Substitutions in a minibinder against a GntR family transcriptional regulator

The target was a GntR family transcriptional regulator from Roseobacteraceae.

Target sequence: MVSQISVDQFLSIFELRSALEPFAIRLAHQRKPVDAAKQAQDMLKRGWNAVASKDVSLQINLDYEFHEMIYGWAGNPAIRDTMRTNWNHIRRSMGVVLRRGVASKTSWEEHDRIIAALMRSDVELAEDEMRQHIERAQEKTAALLSEC

Starting binder: MKKNTDNLNPEQKEILEKAIKKFPEEFEGATDFDMVIRKQSETGQLYAMIFFMRGKESDFKYFYLKELDEQ

Computed backbone of the complex, before any changes:
Amino acid sequence: MVSQISVDQFLSIFELRSALEPFAIRLAHQRKPVDAAKQAQDMLKRGWNAVASKDVSLQINLDYEFHEMIYGWAGNPAIRDTMRTNWNHIRRSMGVVLRRGVASKTSWEEHDRIIAALMRSDVELAEDEMRQHIERAQEKTAALLSEC
Amino acid sequence: MKKNTDNLNPEQKEILEKAIKKFPEEFEGATDFDMVIRKQSETGQLYAMIFFMRGKESDFKYFYLKELDEQ
């Protein structure tokens, strides 16, 4: 059973992500390692394989790993630590969407675009793609929680 | 230095050739190509992600296929 406190926690986390993750993209643009494209290629391959497999647990873990990769590139331990502290709430919100049959395909299309913008050094586009990605996830989660 | 396209099928090689012809500066020094082609769910547009090495560094580019056919 989802309580009002649980819904408030989800919304609070999405607000935090909306502030921190686009900023993490900006830092990552400045600080990403020379092998970032290879890391991204490997990450995107694993994510798309999970979409095809329909393994919800794997999809949840890999979606977090995508964001964790960007936090690592950002090189600000406070961002990474903050997001790790909130991971259980993030995992639960992803589970709401994914277990109800909402496909993760569009999320990985969005991950493709975020990474492409970052690698092209179009940092403003990369921030916008990340911001919209989080907003879409918030909207999907909020819609499903309101049905409960 | 010889470009390595061994991972590409004939369709992907054609797409890479178009990309290099249209945006040659994006691929200067590029080797060891790989590629995926996907369809965007919202628009139905095909896009390619082209992975490659430039010396010891990795890189990749993202193009909608229609961008590669424009004159």

All structures here were computed, and whether a change helped or hurt binding was a prediction that no measurement confirmed.

The first mutant changed the binder's phenylalanine 51 to leucine. Phe51, on the second strand, rested against the target's Gln41. The mutant scored level with the starting design, which remained the template, meaning the best design so far and the base for the next substitution. Leu51 still touched Gln41 and also reached the target's Ala37, so a smaller hydrophobic side chain seemed adequate in this setting.

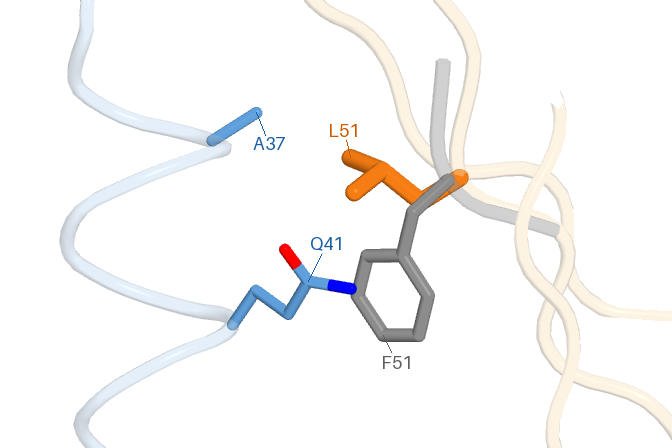
Phenylalanine 51 to leucine beside the target's Ala37 and Gln41, with the old side chain in gray, the new one in orange and target residues in blue. Here and below, any dashes link polar atoms that lie close in one sampled model; the text follows the consensus of the predictions, so the two can differ.

Next came glutamine 40 to lysine, on the binder's first strand. Gln40 only grazed the target's Glu109 and Arg113. This mutant scored above the template and replaced it, so Lys40 was carried forward. The contacts did not explain the gain: the lysine sat close to Arg113, and two positive charges would normally repel. A longer-range attraction to the target's acidic residues was conceivable, but no new salt bridge appeared.

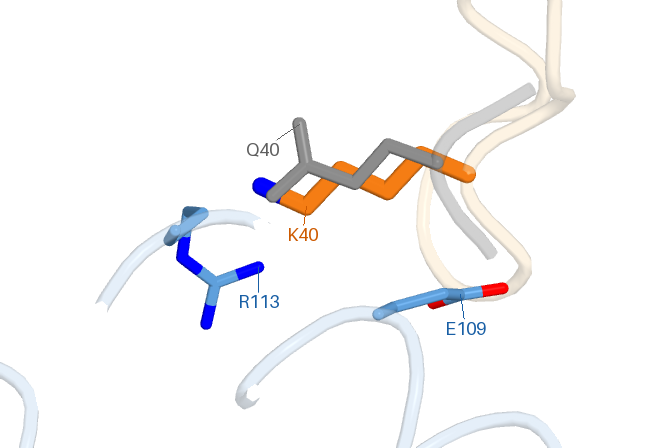
Glutamine 40 to lysine, with the target's Glu109 and Arg113.

Phenylalanine 51 to leucine was then tried with Lys40 present. In this template the binder's Phe51 lay against the target's Ala37 and Lys38 as well as Gln41. The mutant scored below the template. Leu51 kept Ala37 and Gln41 but missed Lys38, while the binder's Asp34 picked up a salt bridge to the target's Lys45. The ring had covered more surface here than in the starting design, which may be why the same substitution now carried a cost.

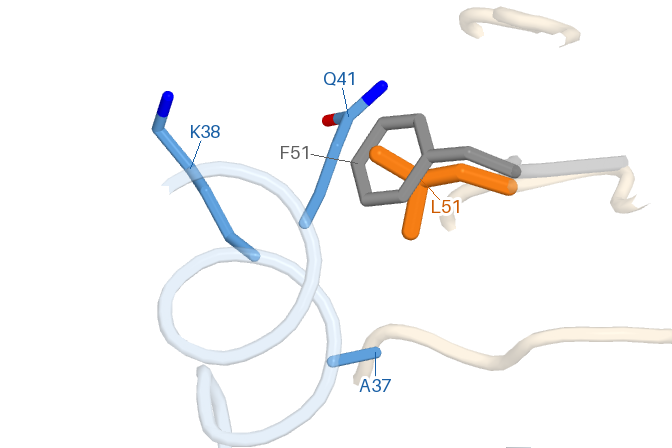
Phenylalanine 51 to leucine, with the target's Ala37, Lys38 and Gln41.

On the binder's third strand, phenylalanine 60 was changed to tryptophan. Phe60 sat among the target's Ala37, Ala40, Gln41, Ile115 and Met119, a mostly hydrophobic patch formed by two helices. The result fell far below the template, and the complex could not be modelled with confidence. The likeliest reading was that tryptophan's double ring needed more room than the patch offered.

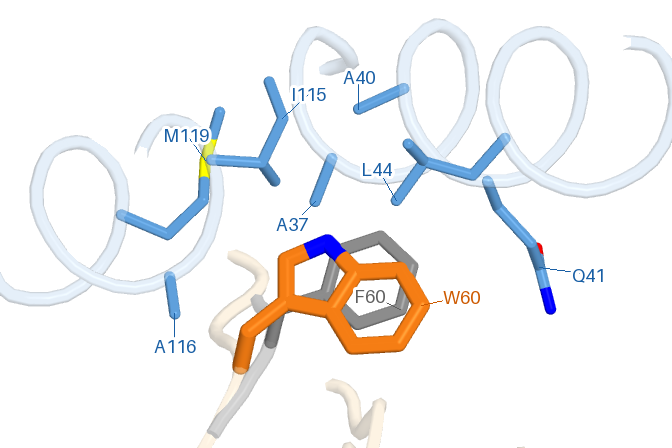
Phenylalanine 60 to tryptophan, with target residues including Ala37, Ala40, Ile115 and Met119.

Methionine 49 to leucine altered a second-strand residue that leaned on the target's Leu44 and Asp112. It scored below the template. Leu49 touched only Asp112. Elsewhere the binder's Ser58 lost a hydrogen bond to the backbone of the target's Val34, and the binder's Asp34 paired with the target's Lys45. Leucine is shorter than methionine and branched, so it probably could not follow the same path to Leu44.

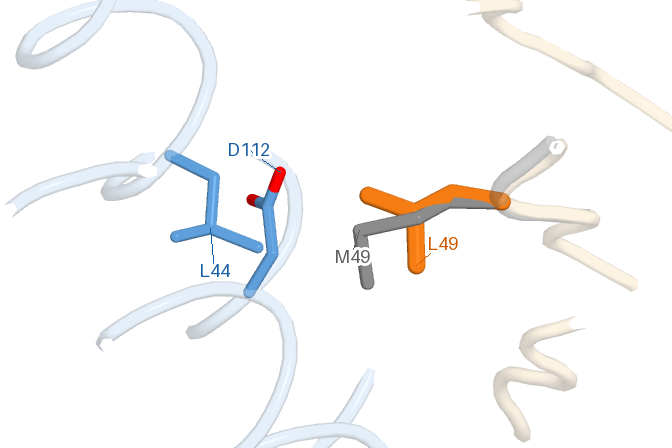
Methionine 49 to leucine, with the target's Leu44 and Asp112.

The binder's aspartate 34, on the first strand, was changed to asparagine. Asp34 had a hydrogen bond to the target's Gln41. Although the two side chains are almost the same shape, the mutant came in below the template. Asn34 hardly met Gln41. The binder's Phe51 also lost the target's Ala37 and Lys38, and its Phe60 traded Gln41 for Ala116. A charged carboxylate is a stronger hydrogen-bond acceptor than an amide, and it may have helped seat this edge of the binder.

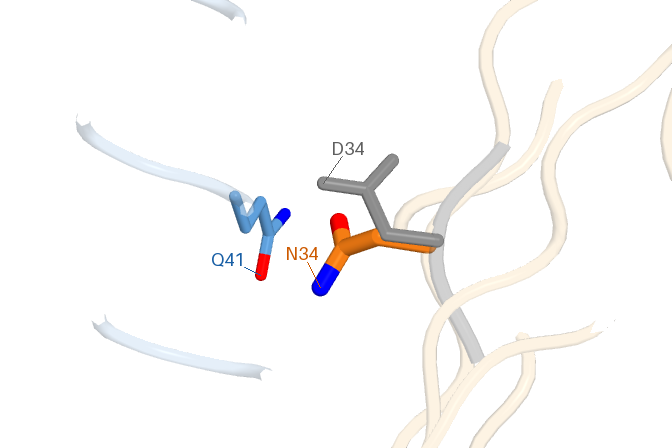
Aspartate 34 to asparagine, with the target's Gln41.

Arginine 38 to isoleucine followed. The binder's Arg38, on the first strand, did two jobs, lying against the target's Trp48 and forming a salt bridge with Asp112. The mutant scored far below the template and gave no reliable model of the complex. Isoleucine generally suits a strand, but it has neither arginine's reach nor its charge, so it presumably could do neither job well.

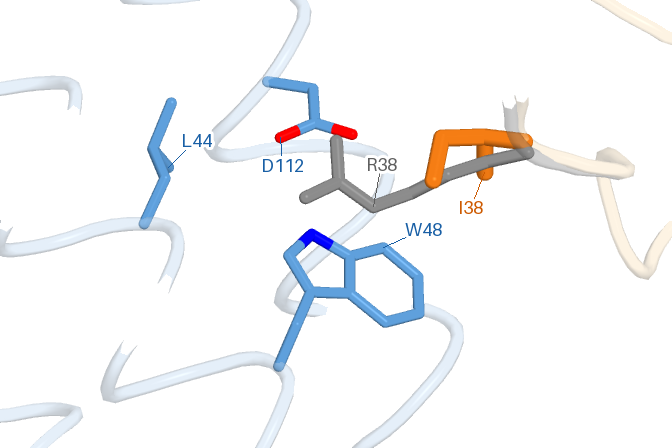
Arginine 38 to isoleucine, overlaid on the template's pose, with the target's Leu44, Trp48 and Asp112.

Another mutant changed tyrosine 47 to methionine on the second strand. The binder's Tyr47 both packed against the target's Asp112 and hydrogen-bonded to it. This one landed far below the template, with its position on the target left uncertain. Methionine offers hydrophobic bulk but no hydroxyl to donate a hydrogen bond and no rigid ring, and either loss could have mattered.

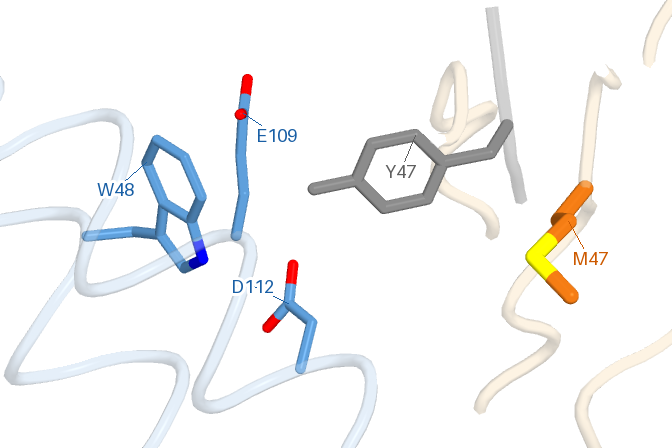
Tyrosine 47 to methionine, with the target's Trp48, Glu109 and Asp112.

Arginine 38 to leucine put a different aliphatic side chain in place of the binder's contact with the target's Trp48 and Asp112. It scored below the template. The binder was modelled in a different pose, with Leu38 against the target's Ile5 and Phe10. The shift suggested that leucine could not hold the original site and had settled on another hydrophobic surface, so its smaller drop was no evidence that it fitted better than isoleucine beside Asp112.

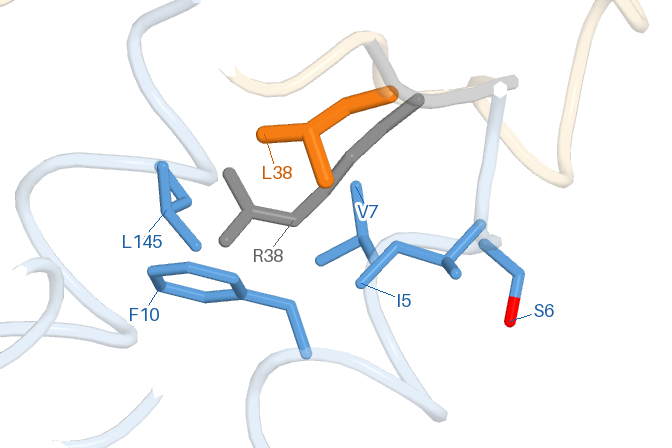
Arginine 38 to leucine, with the template laid onto the mutant's pose and target residues including Ile5 and Phe10.

Arginine 38 to tyrosine offered an aromatic ring and a hydroxyl where the binder had met the target's Trp48 and Asp112. The mutant ended up far below the template, and no trustworthy pose emerged. In principle tyrosine can stack on a tryptophan and hydrogen-bond to an aspartate, but a stiff, neutral side chain apparently could not stand in for a flexible, positive one.

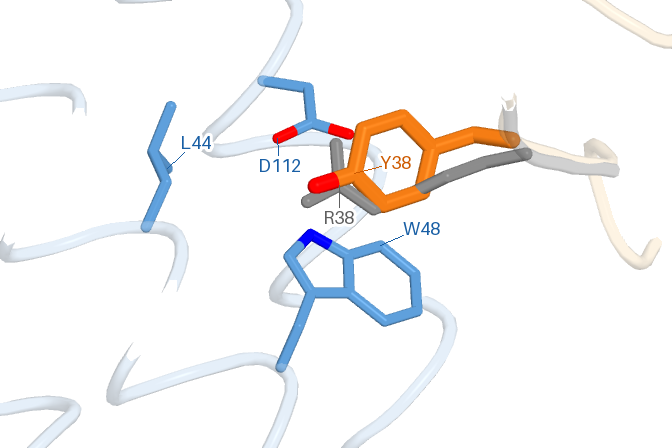
Arginine 38 to tyrosine, overlaid on the template's pose, with the target's Leu44, Trp48 and Asp112.

The binder's lysine 61 was changed to glutamine. This third-strand residue only brushed the target's Arg120. The mutant scored below the template. Gln61 was just as marginal a contact, while the binder's Ser58 gained packing on the target's Lys38 and lost its hydrogen bond to the backbone of Val34. Nothing at position 61 itself accounted for the drop, though the change around Ser58 may have contributed.

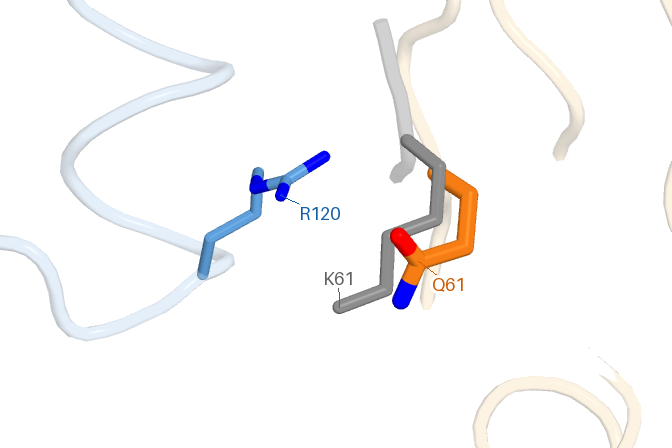
Lysine 61 to glutamine, with the target's Arg120.

Tyrosine 47 to alanine cut back to a methyl group the binder side chain that packed on and hydrogen-bonded to the target's Asp112. It scored far below the template, without a dependable pose. Since methionine had fared similarly, bulk alone did not seem sufficient here. Neither mutant separated the value of the ring from that of the hydroxyl.

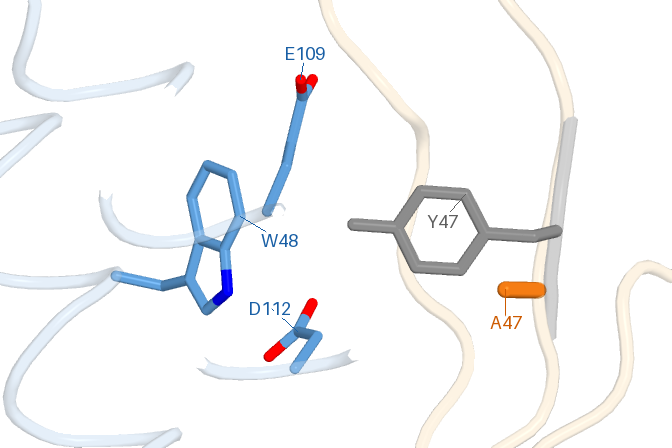
Tyrosine 47 to alanine, with the target's Trp48, Glu109 and Asp112.

Aspartate 34 to lysine reversed the charge of the binder residue that hydrogen-bonded to the target's Gln41. That put the mutant far below the template, and the binder could not be placed with any certainty. Removing the negative charge had hurt and reversing it hurt more, which fitted a preference for an acid. The target's nearby Lys45, which had paired with Asp34 in some mutants, might have repelled a lysine.

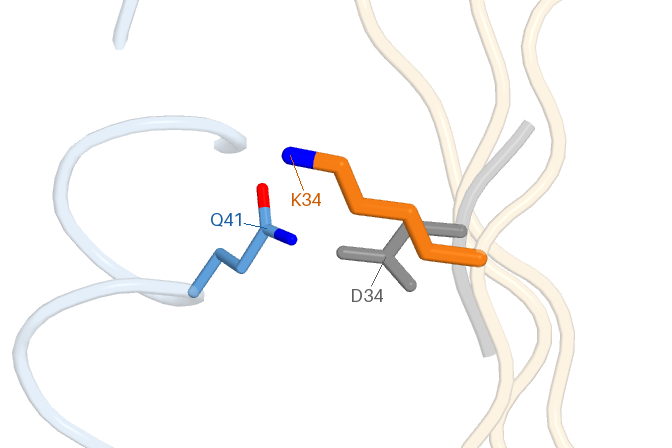
Aspartate 34 to lysine, with the target's Gln41.

In the loop after the binder's first strand, serine 41 was changed to arginine. Ser41 hydrogen-bonded to the target's Lys105 and Glu109, and its backbone made a further bond to Glu109. The mutant scored far below the template and yielded no convincing complex. Arginine might have paired with Glu109, but it also brought a large positive group toward Lys105, and repulsion or crowding probably dominated.

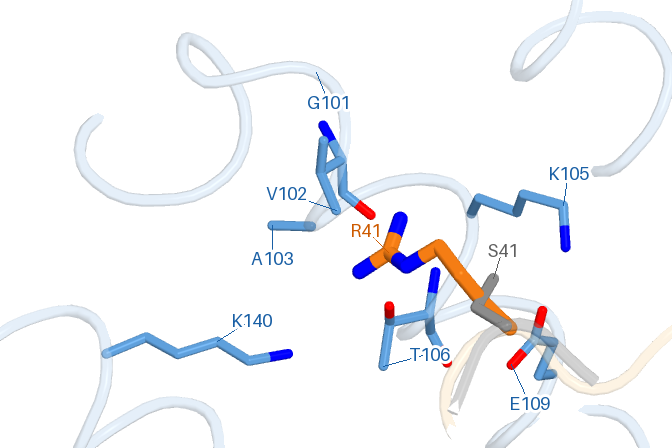
Serine 41 to arginine, overlaid on the template's pose, with target residues including Lys105, Thr106 and Glu109.

Arginine 38 to phenylalanine placed a purely hydrophobic ring at the binder position that had engaged the target's Trp48 and Asp112. The mutant came out below the template. As with leucine, the modelled pose changed, and Phe38 lay against the target's Ile5, Ser6, Val7, Phe10 and Leu145. These contacts belonged to another surface, and the ring again seemed unable to preserve the original arrangement.

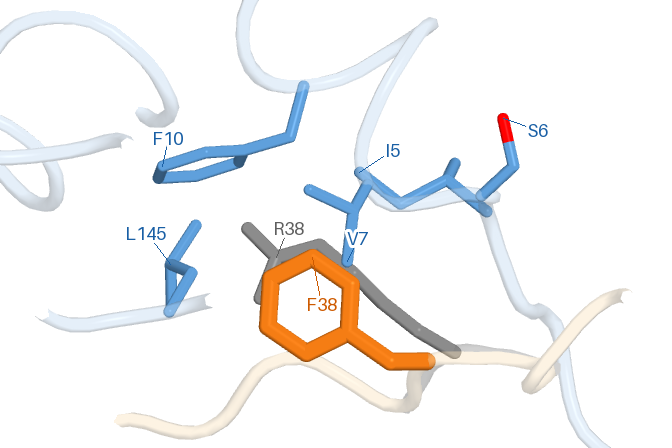
Arginine 38 to phenylalanine, with the template laid onto the mutant's pose and the target's Ile5, Ser6, Val7, Phe10 and Leu145.

Serine 58 to glutamine lengthened a residue on the binder's third strand. Ser58 packed on the target's Ala37, hydrogen-bonded to the backbone of Val34, Ala37 and Lys38, and also bonded to Val34 through its own backbone. The mutant scored far below the template, and its pose was unresolved. Serine's short hydroxyl can tuck in where a target helix begins and backbone groups lack partners. Glutamine was probably too long to do so without pushing the chains apart.

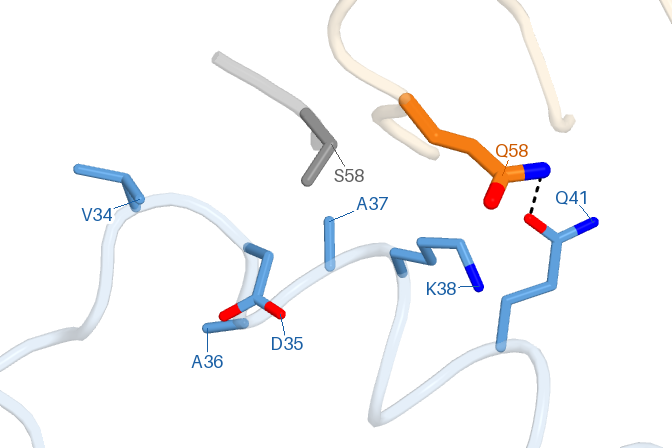
Serine 58 to glutamine, with target residues including Val34, Ala37 and Lys38.

Phenylalanine 60 to leucine shrank the binder side chain that sat among the target's Ala37, Ala40, Gln41, Ile115 and Met119. It scored far above the template and took its place, carrying both Lys40 and Leu60 forward. Leu60 kept Ala37, Ile115 and Met119, gave up Ala40 and Gln41, and added Ala116. The binder's Ser58 gained packing on the target's Lys38, while its Phe51 lost Ala37 and Lys38. Taken with the tryptophan result, this suggested a shallow patch where a compact hydrophobic side chain seated better than a ring.

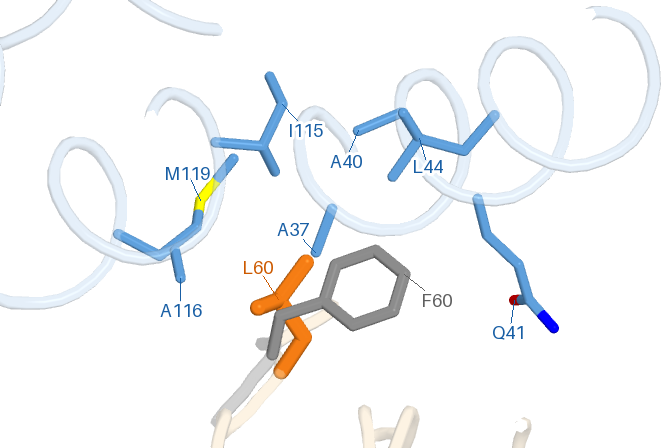
Phenylalanine 60 to leucine, with target residues including Ala37, Ile115, Ala116 and Met119.

On that template, arginine 38 to alanine removed nearly all of the binder side chain that lay on the target's Trp48 and paired with Asp112. The mutant scored far below the template and had no credible pose. Small, aliphatic and aromatic replacements had all done worse than arginine, and none was charged. That pointed to the salt bridge, although the packing on Trp48 may have mattered too.

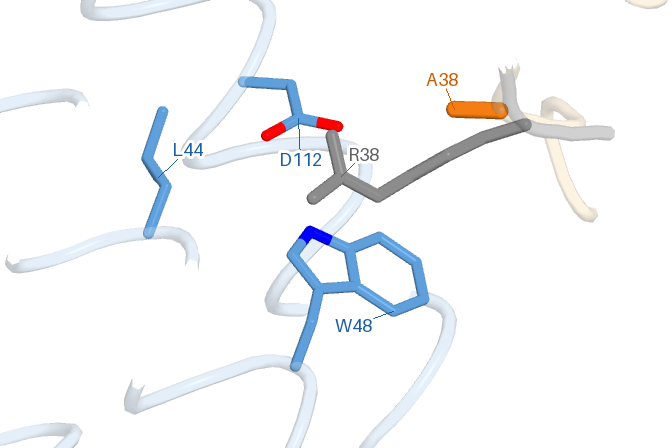
Arginine 38 to alanine, overlaid on the template's pose, with the target's Leu44, Trp48 and Asp112.

Serine 41 to glutamate put an acid at the binder loop position that hydrogen-bonded to the target's Lys105 and Glu109. It scored about even with the template, which was kept. Glu41 formed a salt bridge with Lys105 and retained the backbone bond to Glu109, but lost the side-chain bond to Glu109. The gain and loss seemed to cancel. Because a longer side chain was tolerated, arginine's earlier trouble more likely came from its positive charge or greater bulk than from any strict need for serine.

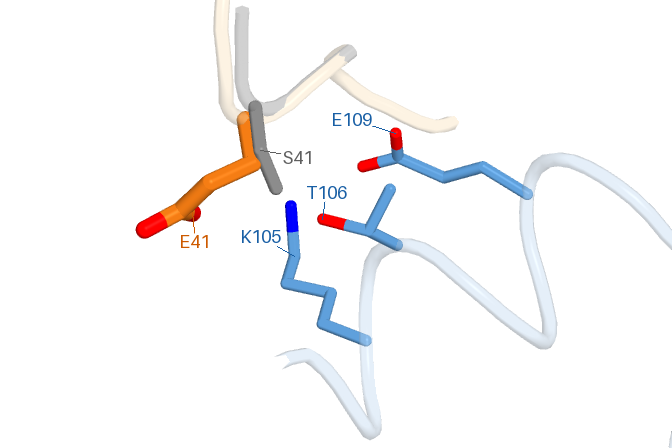
Serine 41 to glutamate, with the target's Lys105, Thr106 and Glu109.

The best design overall combined glutamine 40 to lysine with phenylalanine 60 to leucine. It scored far above the starting binder in predicted binding, and its interface was modelled with confidence.

Final binder: MKKNTDNLNPEQKEILEKAIKKFPEEFEGATDFDMVIRKKSETGQLYAMIFFMRGKESDLKYFYLKELDEQ

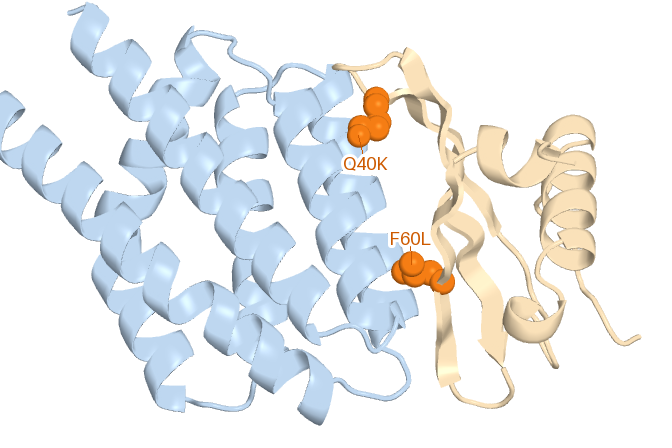
The whole final complex, with the target in pale blue, the binder in pale orange and the side chains that differ from the start as orange spheres.

The predictions favored a binder that surrounded the target's Asp112, with Arg38 supplying a salt bridge while lying on the target's Trp48, Tyr47 supplying a ring and a hydrogen bond, and Met49 reaching across to the target's Leu44. At binder position 60 they favored compact leucine against the target's Ala37, Ile115, Ala116 and Met119, and at 58 a small serine that could bond to the target's backbone from Val34 to Lys38. Binder position 34 did best with an acid facing the target's Gln41, and position 41 accepted serine or glutamate beside the target's Lys105. The binder's Lys40, Phe51 and Lys61 were also preferred, though the lysines had no clear structural explanation and Phe51's advantage depended on the template. The binder's Lys39 backbone bonded to the target's Lys105 and its Tyr62 packed on the target's Asp112, Arg113 and Ala116, but neither was varied. In the binder, the predictions argued most strongly against replacing Arg38 or Tyr47, adding bulk at 58 or 60, and placing a positive charge at 34 or 41.